# Aromatic patches and polar ground on a Mytilus helical protein

A surface that mixes exposed aromatic rings with polar and charged groups poses a double problem. A binder must cover the rings while compensating each polar group for the water it displaces. The helices of Mytilus coiled-coil-helix-coiled-coil-helix domain-containing protein 7 offered such a surface to a 94-residue minibinder. All structures and binding outcomes here were predicted by computation, and none was measured.

Target sequence: MPETSSDDLDQKHKSANEIVEERRKKTIEEKRKRVNEIVEENRKRVVKEKLEAVLRHPCNREKEMSYQCLEDNGYDRGRCEMYFENYRNCSKFWNRVSWERLFRGIKPSIPPPDERDAIREEFAKRKGYNY

Starting binder: SSEDILEDLIRMVVFFARMPNKNGKKAIPVSEEELRAELEKMTREEQFALLRSLAQIILDNLEDYGDDADDVARFLINLADDLEFMQRMAERDD

Structure prediction before any mutation:
């Protein structure tokens, strides 16, 4: 009685268990891929939001320092007056600069970060103008 | 300094409310003197809300205000945010 090769039957028959395991591995890989995509999309969104905040407000760091001081000192405004004054000076300067650019047709009116040092230097040459 | 802030606010609102669009229409078609008088009657919060409303009118009608419109709207929003922050920090606890 010739015996059918068990290797042949094993390879044909073990497709069911191997198919199930392959689908499980594929599903796990697809979930990992999707998670990695979500993490990368979120990282790009956070970087974009930080960049937009910097471009929109030249004094954003000074504002954050003022809030940080309040949080560190139980919202005691008297302890934080130096930070508020720093923010006020920053805001008055850059609003003045942006106003002048609007009148002259210079765009963007709120200067981008890479132009700000040169603008500070230019305004420092005007007598009586300090920031 | 709060008086300096108010004068800067009034000057900016007057300028932008009377800025004509491409069709020659102004966002607030009143005289400069009338607009100043109304601004001086407003609370600070109402003045900030007006700045934001002007920005929104410009953003809703970008095609009517030319290539600088979004730049003007961003400036108005930043100005309103700055003035609101400065007023909050100037208020005393009493």
């Amino acid at each position: 009685m010739p015996e059918t090769s068990s290797d042949d039957l094993d390879q044909k028959h073990k497709s069911a268990n191997e198919i199930v395991e392959e689908r499980r591995k594929k599903t796990i890989e697809e979930k990992r891929k999707r998670v990695n995509e979500i993490v990368e999309e979120n990282r790009k969104r956070v970087v974009k939001e930080k960049l937009e905040a910097v471009l929109r407000h030249p004094c954003n760091r000074e504002k954050e320092m003022s809030y940080q001081c309040l949080e560190d000192n139980g919202y005691d405004r008297g302890r934080c007056e130096m930070y508020f004054e720093n923010y006020r000076n920053c805001s008055k300067f850059w609003n003045r600069v942006s106003w002048e650019r609007l009148f002259r047709g210079i765009k963007p009116s709120i200067p981008p970060p890479d132009e700000r040092d040169a603008i500070r230097e230019e305004f420092a040459k005007r007598k009586g103008y300090n920031y | 300094s709060s008086e300096d802030i108010l004068e800067d606010l009034i000057r900016m609102v007057v300028f932008f409310a009377r800025m004509p669009n491409k069709n020659g229409k102004k966002a607030i078609p009143v005289s400069e003197e009338e607009l100043r008088a109304e601004l001086e009657k407003m609370t600070r919060e109402e003045q900030f809300a007006l700045l934001r409303s002007l920005a929104q009118i410009i953003l809703d009608n970008l095609e009517d205000y030319g290539d600088d419109a979004d730049d003007v709207a961003r400036f108005l929003i930043n100005l309103a945010d700055d003035l609101e922050f400065m007023q909050r920090m100037a208020e005393r606890d009493d």

Each candidate was made by swapping residues in the working design, the best binder up to that point. Residues belong to the binder unless attributed to the target.

## Helix 1 and the length of helix 4

The first candidate combined R11->V, M12->W, R88->T and E91->D. M12 had rested on target W99 and the E91 backbone had hydrogen-bonded to target R77, while R11 and R88 made little contact. Its predicted effect was to reduce binding. No reliable pose emerged, so crowding by the larger tryptophan remained only a possibility.

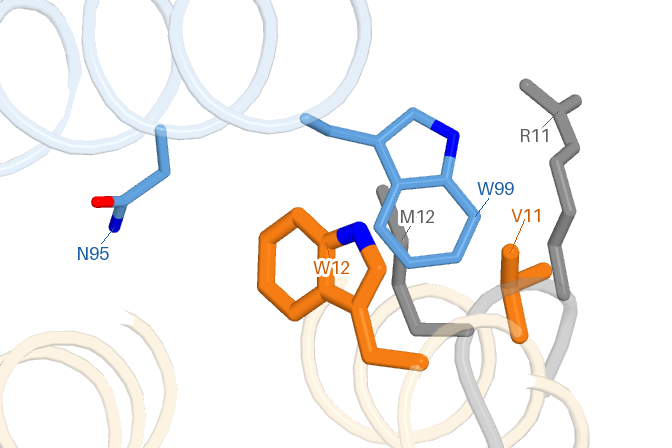
M12->W and R11->V near target N95 and W99, with old side chains gray, new ones orange and target residues blue. These views use one predicted model apiece and draw its polar contacts as dashes; the text goes by what most predictions agree on, which may be fewer bonds.

F85->Q and D93->T replaced a ring lying against target K63, Y67 and Y87 and an acid paired with target R77. In the model, this looked like a worse binder than the working design. Its placement was uncertain, but glutamine plausibly made a poor substitute for a ring among tyrosines.

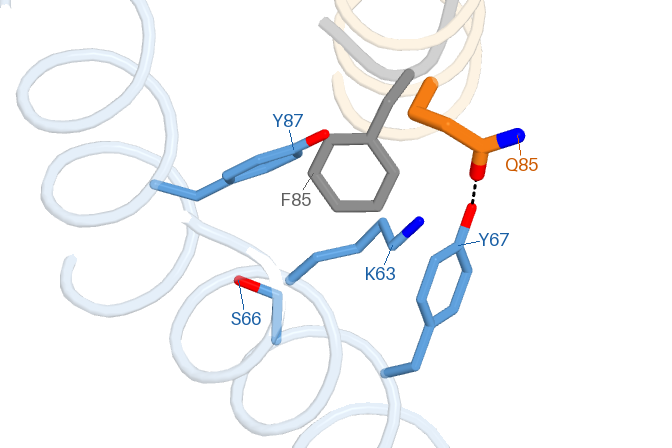
F85->Q with target K63, S66, Y67 and Y87.

D71->T altered a hydrogen-bond partner of target S109, and M86->E a side chain nestled against target Y87 and R88. Together they conferred diminished predicted binding, with no dependable pose. Threonine may have failed to reproduce aspartate's bonds, or glutamate may have resisted burial.

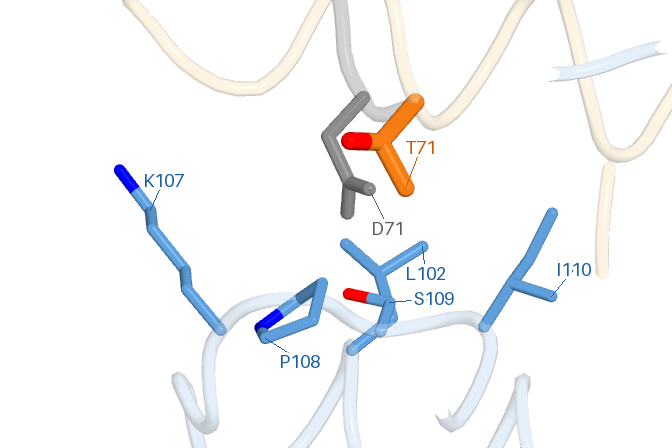
D71->T beside target K107, P108, S109 and I110.

Next came D67->Q, F75->Y, F85->M and M89->V. The D67 backbone had bonded to target K107, F75 had touched target S98, and F85 and M89 had covered the patch around target Y67 and F84. Weaker binding was expected. The complex could not be modelled with confidence, and no single swap could be blamed.

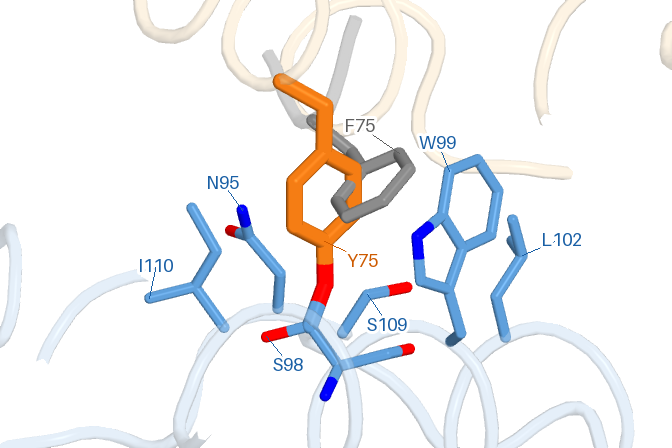
F75->Y near target S98, W99 and L102.

## Around target W99 and R77

L79->F and R92->K changed residues that only grazed target N95 and R77, respectively. The candidate was computed to be neither stronger nor weaker, and was set aside. F79 settled against target N95, but F15 lost target F103, perhaps an even exchange.

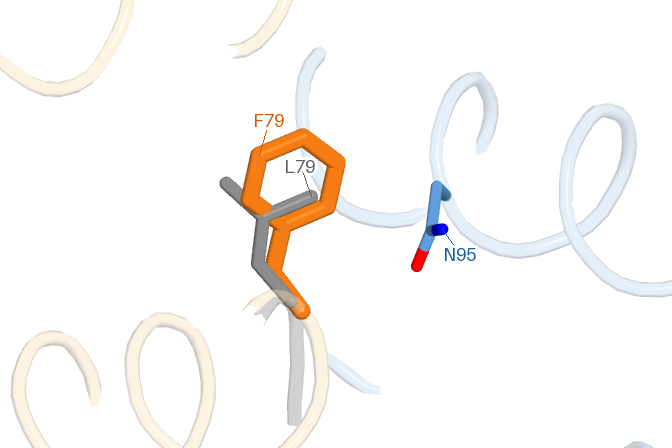
L79->F by target N95, with the old binder overlaid on the new pose.

R11->I changed a residue with no lasting contact, and F15->M removed a ring from target W99 and F103. The predicted effect was to reduce binding. No convincing pose resulted; flexible methionine may have suited this aromatic pair less well than a flat ring.

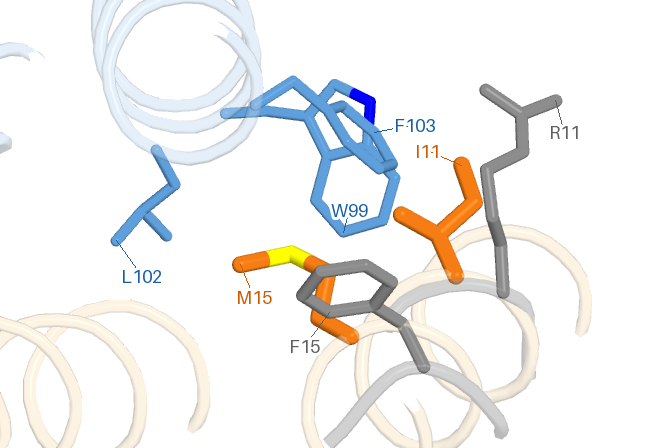
F15->M and R11->I near target W99, L102 and F103, with the variant overlaid on the earlier pose.

M12->E and R92->H altered a partner of target W99 and a residue at the fringe of target R77. This looked like a worse binder in the prediction, which left its position unsettled. A carboxylate against tryptophan would probably lose water without gaining a partner.

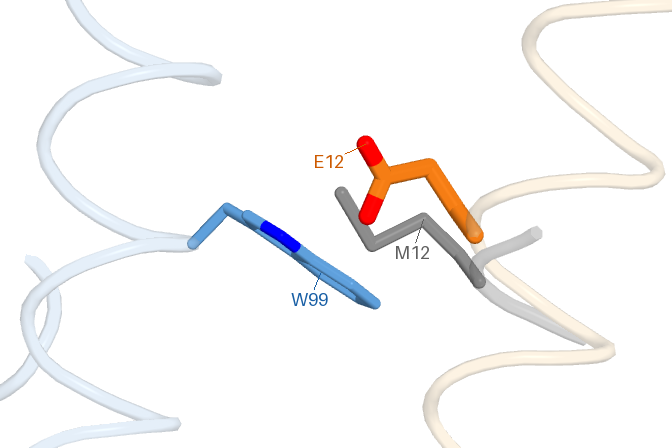
M12->E by target W99, with the variant overlaid on the earlier pose.

M89->E put an acid where methionine had met target L70 and F84, while D93->E lengthened the salt-bridge partner of target R77. The pair conferred diminished computed binding. Without a trustworthy pose, charge on a hydrophobic patch was a likely but unproven cause.

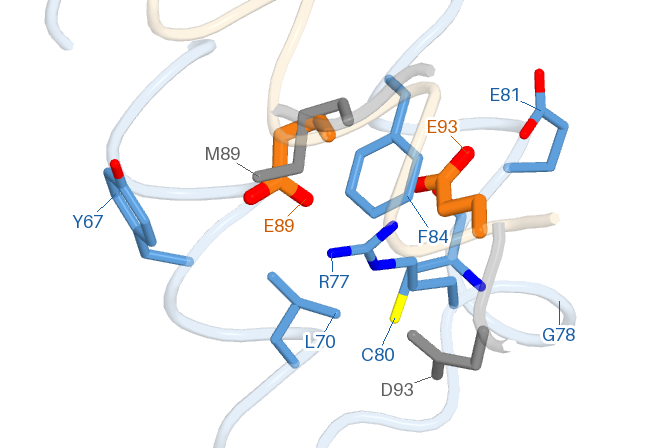
M89->E and D93->E near target L70, R77 and F84, with the variant overlaid on the earlier pose.

S1->G changed the free amino terminus, and M89->I revisited the contact with target L70 and F84. Binding was expected to be on par with the working design, which was retained. I89 lost target L70 but kept F84 and bonded to target R77 through its backbone, suggesting that a branched hydrocarbon was acceptable here.

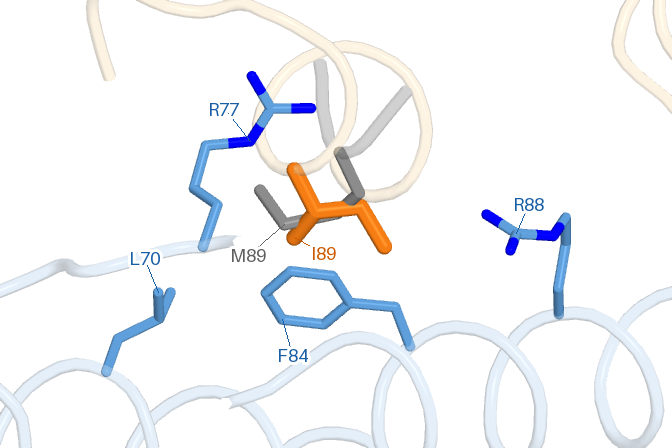
M89->I with target L70, R77 and F84.

F15->Y added a hydroxyl to the ring on target W99 and F103, and D70->E extended an acid that brushed target K107. The candidate was predicted to be neither stronger nor weaker, and was not kept. Y15 preserved both aromatic contacts, although E70 approached the like-charged target E49 and F16 lost target L102.

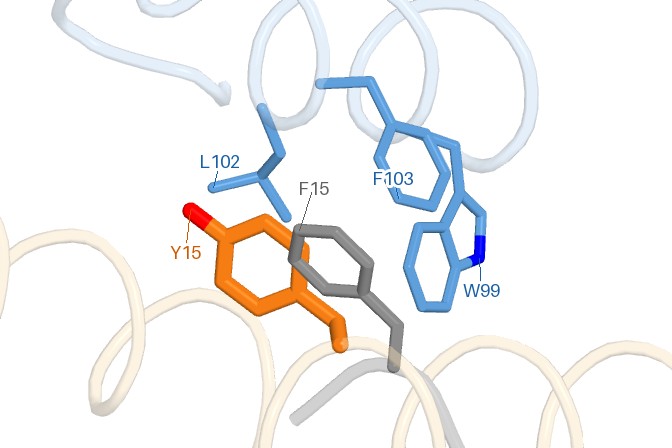
F15->Y with target W99, L102 and F103, with the old binder overlaid on the new pose.

## The polar middle and its neighbors

F16->K replaced a ring on target W99 and L102, and L79->H a marginal neighbor of target N95. Their modelled effect was to reduce binding. No firm pose was found; lysine's charge presumably fitted poorly on that nonpolar surface.

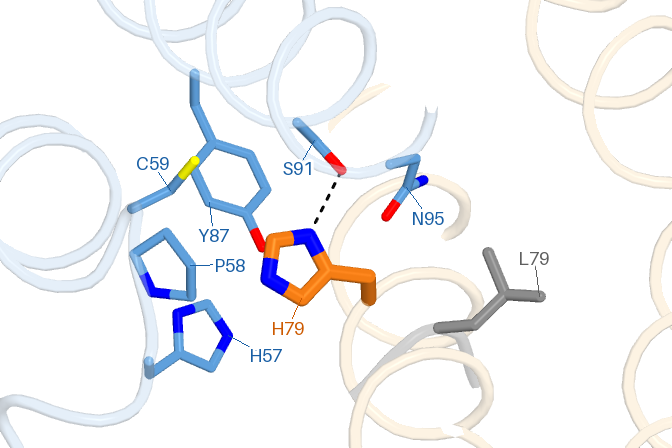
L79->H near target H57, Y87, S91 and N95.

D81->Y enlarged a residue without a steady partner, while F85->Y modified the ring against target K63, Y67 and Y87. Computationally, this looked like a worse binder. Its pose was unresolved, and either the bulk at 81 or the hydroxyl at 85 might have been responsible.

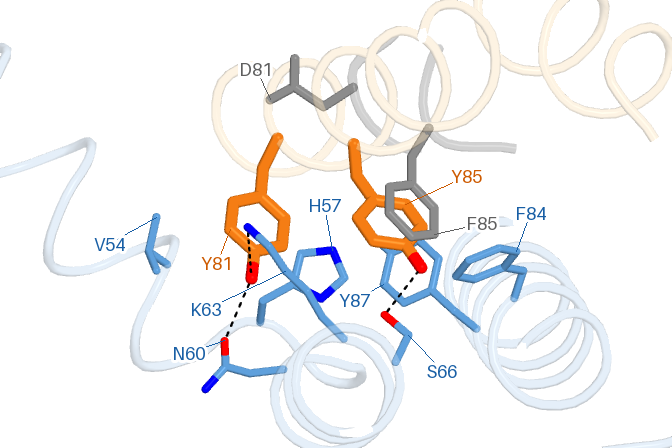
F85->Y and D81->Y near target H57, K63, S66 and Y87.

I5->L, D81->S, M89->I and A90->V followed. Of the old residues, only M89 had held the target steadily, at its L70 and F84. The set conferred improved predicted binding and became the working design. S81 hydrogen-bonded to target K63, I89 and V90 both met target F84 and bonded to target R77 through their backbones, and E91 paired with target R88. L5 stayed clear. Since M89->I had earlier seemed neutral, the gain probably needed its companions.

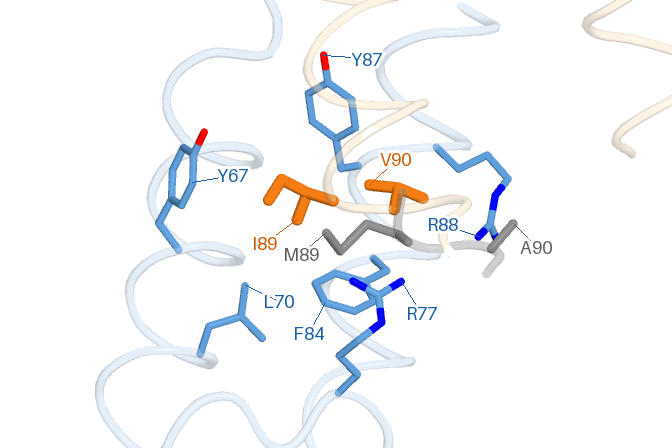
M89->I and A90->V near target Y67, R77 and F84, with the old binder overlaid on the new pose.

F15->Y returned with D82->Q. F15 had lain on target W99 and F103, and D82 had hydrogen-bonded to target Y87 and N95. Much stronger binding was predicted, and both swaps were carried forward. The binder shifted: Y15 kept target W99, Q82 touched target S91 and bonded to N95, and L5 now reached target R88, S91 and K92. Some contacts lapsed, including that of F16 with target W99. A neutral amide is cheaper to bury than a carboxylate, and F15->Y had appeared in a neutral candidate, so Q82 was the likelier cause, though it was never tested alone.

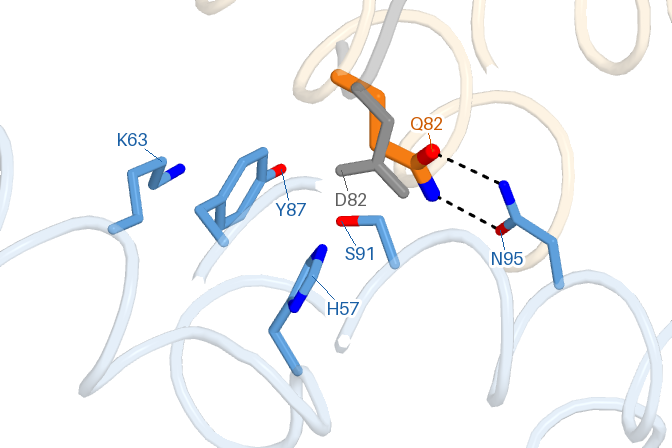
D82->Q among target H57, Y87, S91 and N95.

## The flanks of the interface

L5->S, L62->R, E63->K and R74->L were made together. L5 had leaned on target R88, S91 and K92, and R74 had formed salt bridges with target E49 and E52; the loop residues 62 and 63 contributed little contact. The candidate was computed to be the weaker binder. The pose moved and S5 made no steady contact. L74 found target A53 and I110, apparently too little to repay the lost packing and charge pairing.

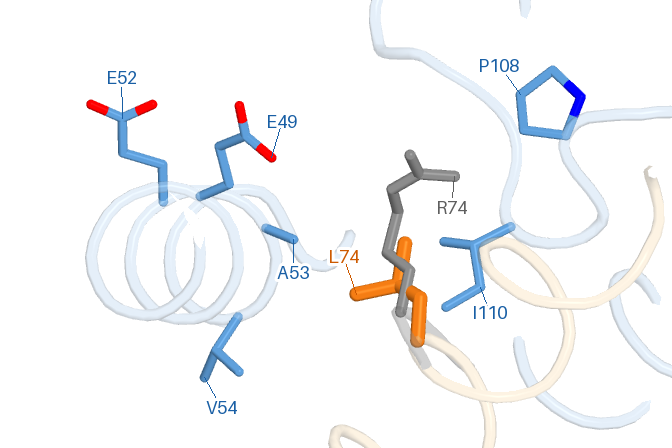
R74->L near target E49, E52, A53 and I110.

Another candidate carried S2->D, E63->D, I77->L and R88->F. S2 had hydrogen-bonded to target R88, E63 had been free, I77 had lain along target E49, K50 and A53, and the binder's R88 backbone had bonded to target R77. The predicted effect was to reduce binding. F88 reached target Y67, L70 and Y75, but the binder shifted and both L77 and L5 were left without partners, which may have outweighed that gain.

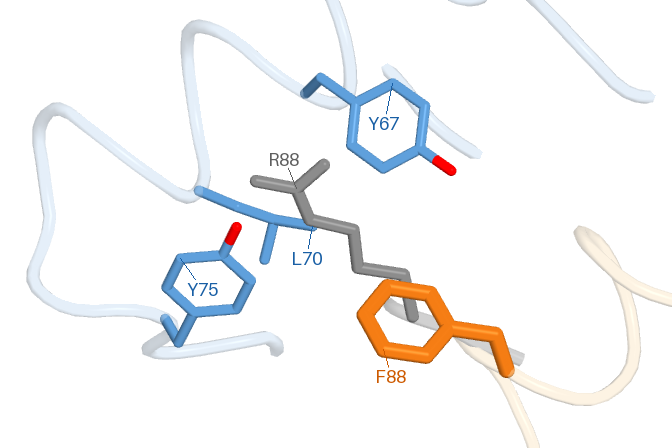
R88->F with target Y67, L70 and Y75.

S2->D and R88->F were then tried by themselves, again replacing the partners of target R88 and R77. This looked like a better binder in the model and became the working design. F88 covered target Y67, L70 and Y75 while keeping the backbone bond, I77 met target R56, and D2 scarcely reached the target. The new ring was the probable source of the gain. The comparison also implicated I77->L or E63->D in the preceding loss, more plausibly the former, which lay at the interface.

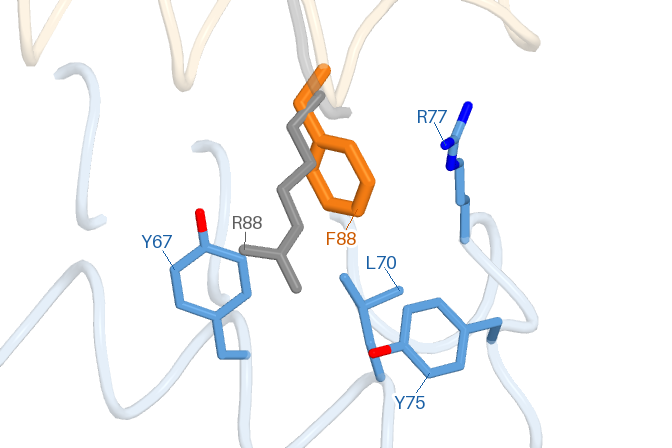
R88->F with target Y67, L70, Y75 and R77.

D4->W, D8->E, M12->I and N78->M altered a salt bridge to target K92, a faint contact with that lysine, packing on target N95 and W99, and packing on target I110, respectively. They conferred diminished predicted binding. W4 touched target S91 and K92 but could not pair charges, I12 kept only target W99, and M78 stayed on target I110. R74 also neared the like-charged target R56, which I77 no longer touched. These changes may have acted together.

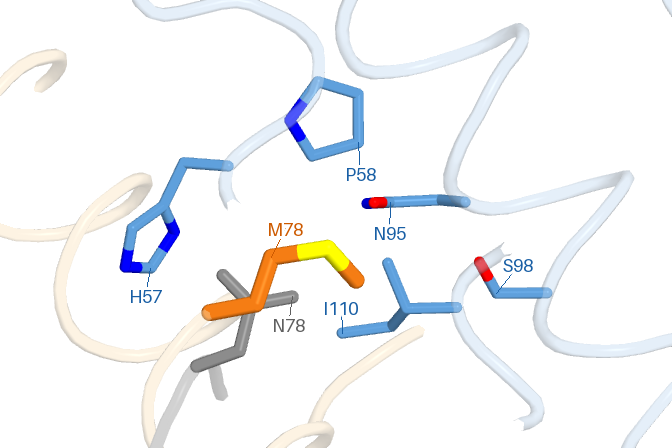
N78->M near target H57, S98 and I110, with the old binder overlaid on the new pose.

## The assembled interface

The best design carried S2->D, I5->L, F15->Y, D81->S, D82->Q, R88->F, M89->I and A90->V. It was predicted to bind far better than the starting binder, with a confidently modelled interface.

Final binder: SDEDLLEDLIRMVVYFARMPNKNGKKAIPVSEEELRAELEKMTREEQFALLRSLAQIILDNLEDYGDDADDVARFLINLASQLEFMQFIVERDD

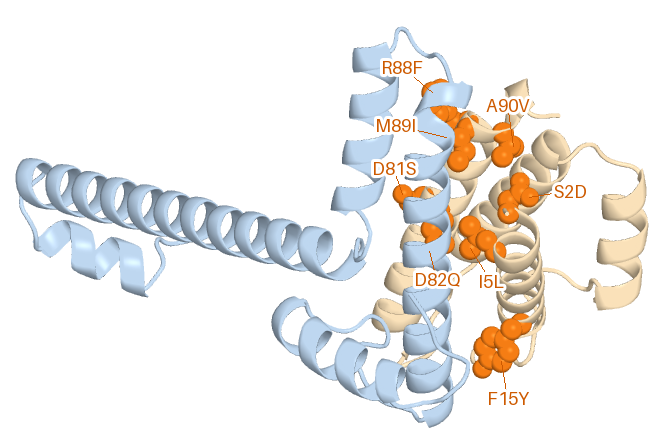
The final complex, with the target pale blue, the binder pale orange and side chains changed from the start as orange spheres.

The predictions favored nonpolar cover for two aromatic patches. Around target W99, L102 and F103, that meant methionine at 12, a ring at 15 and phenylalanines at 16 and 75. Around target Y67, L70, Y75, F84 and Y87, it meant phenylalanines at 85 and 88, methionine at 86 and a hydrophobic residue such as isoleucine at 89. L5 and I77 supplied packing on the flanks.

Between the patches, the models favored neutral hydrogen bonding, from S81 to target K63 and from Q82 to target N95. Acids suited the edges, where D4 met target K92, D68 met target K107 and D71 bonded to target S109.

Most of these preferences were inferred from combined swaps. Within that limit, the predictions argued against placing charge at 12, 16, 86 or 89, replacing F85 even with tyrosine, or trading flanking salt bridges and packing for new contacts elsewhere.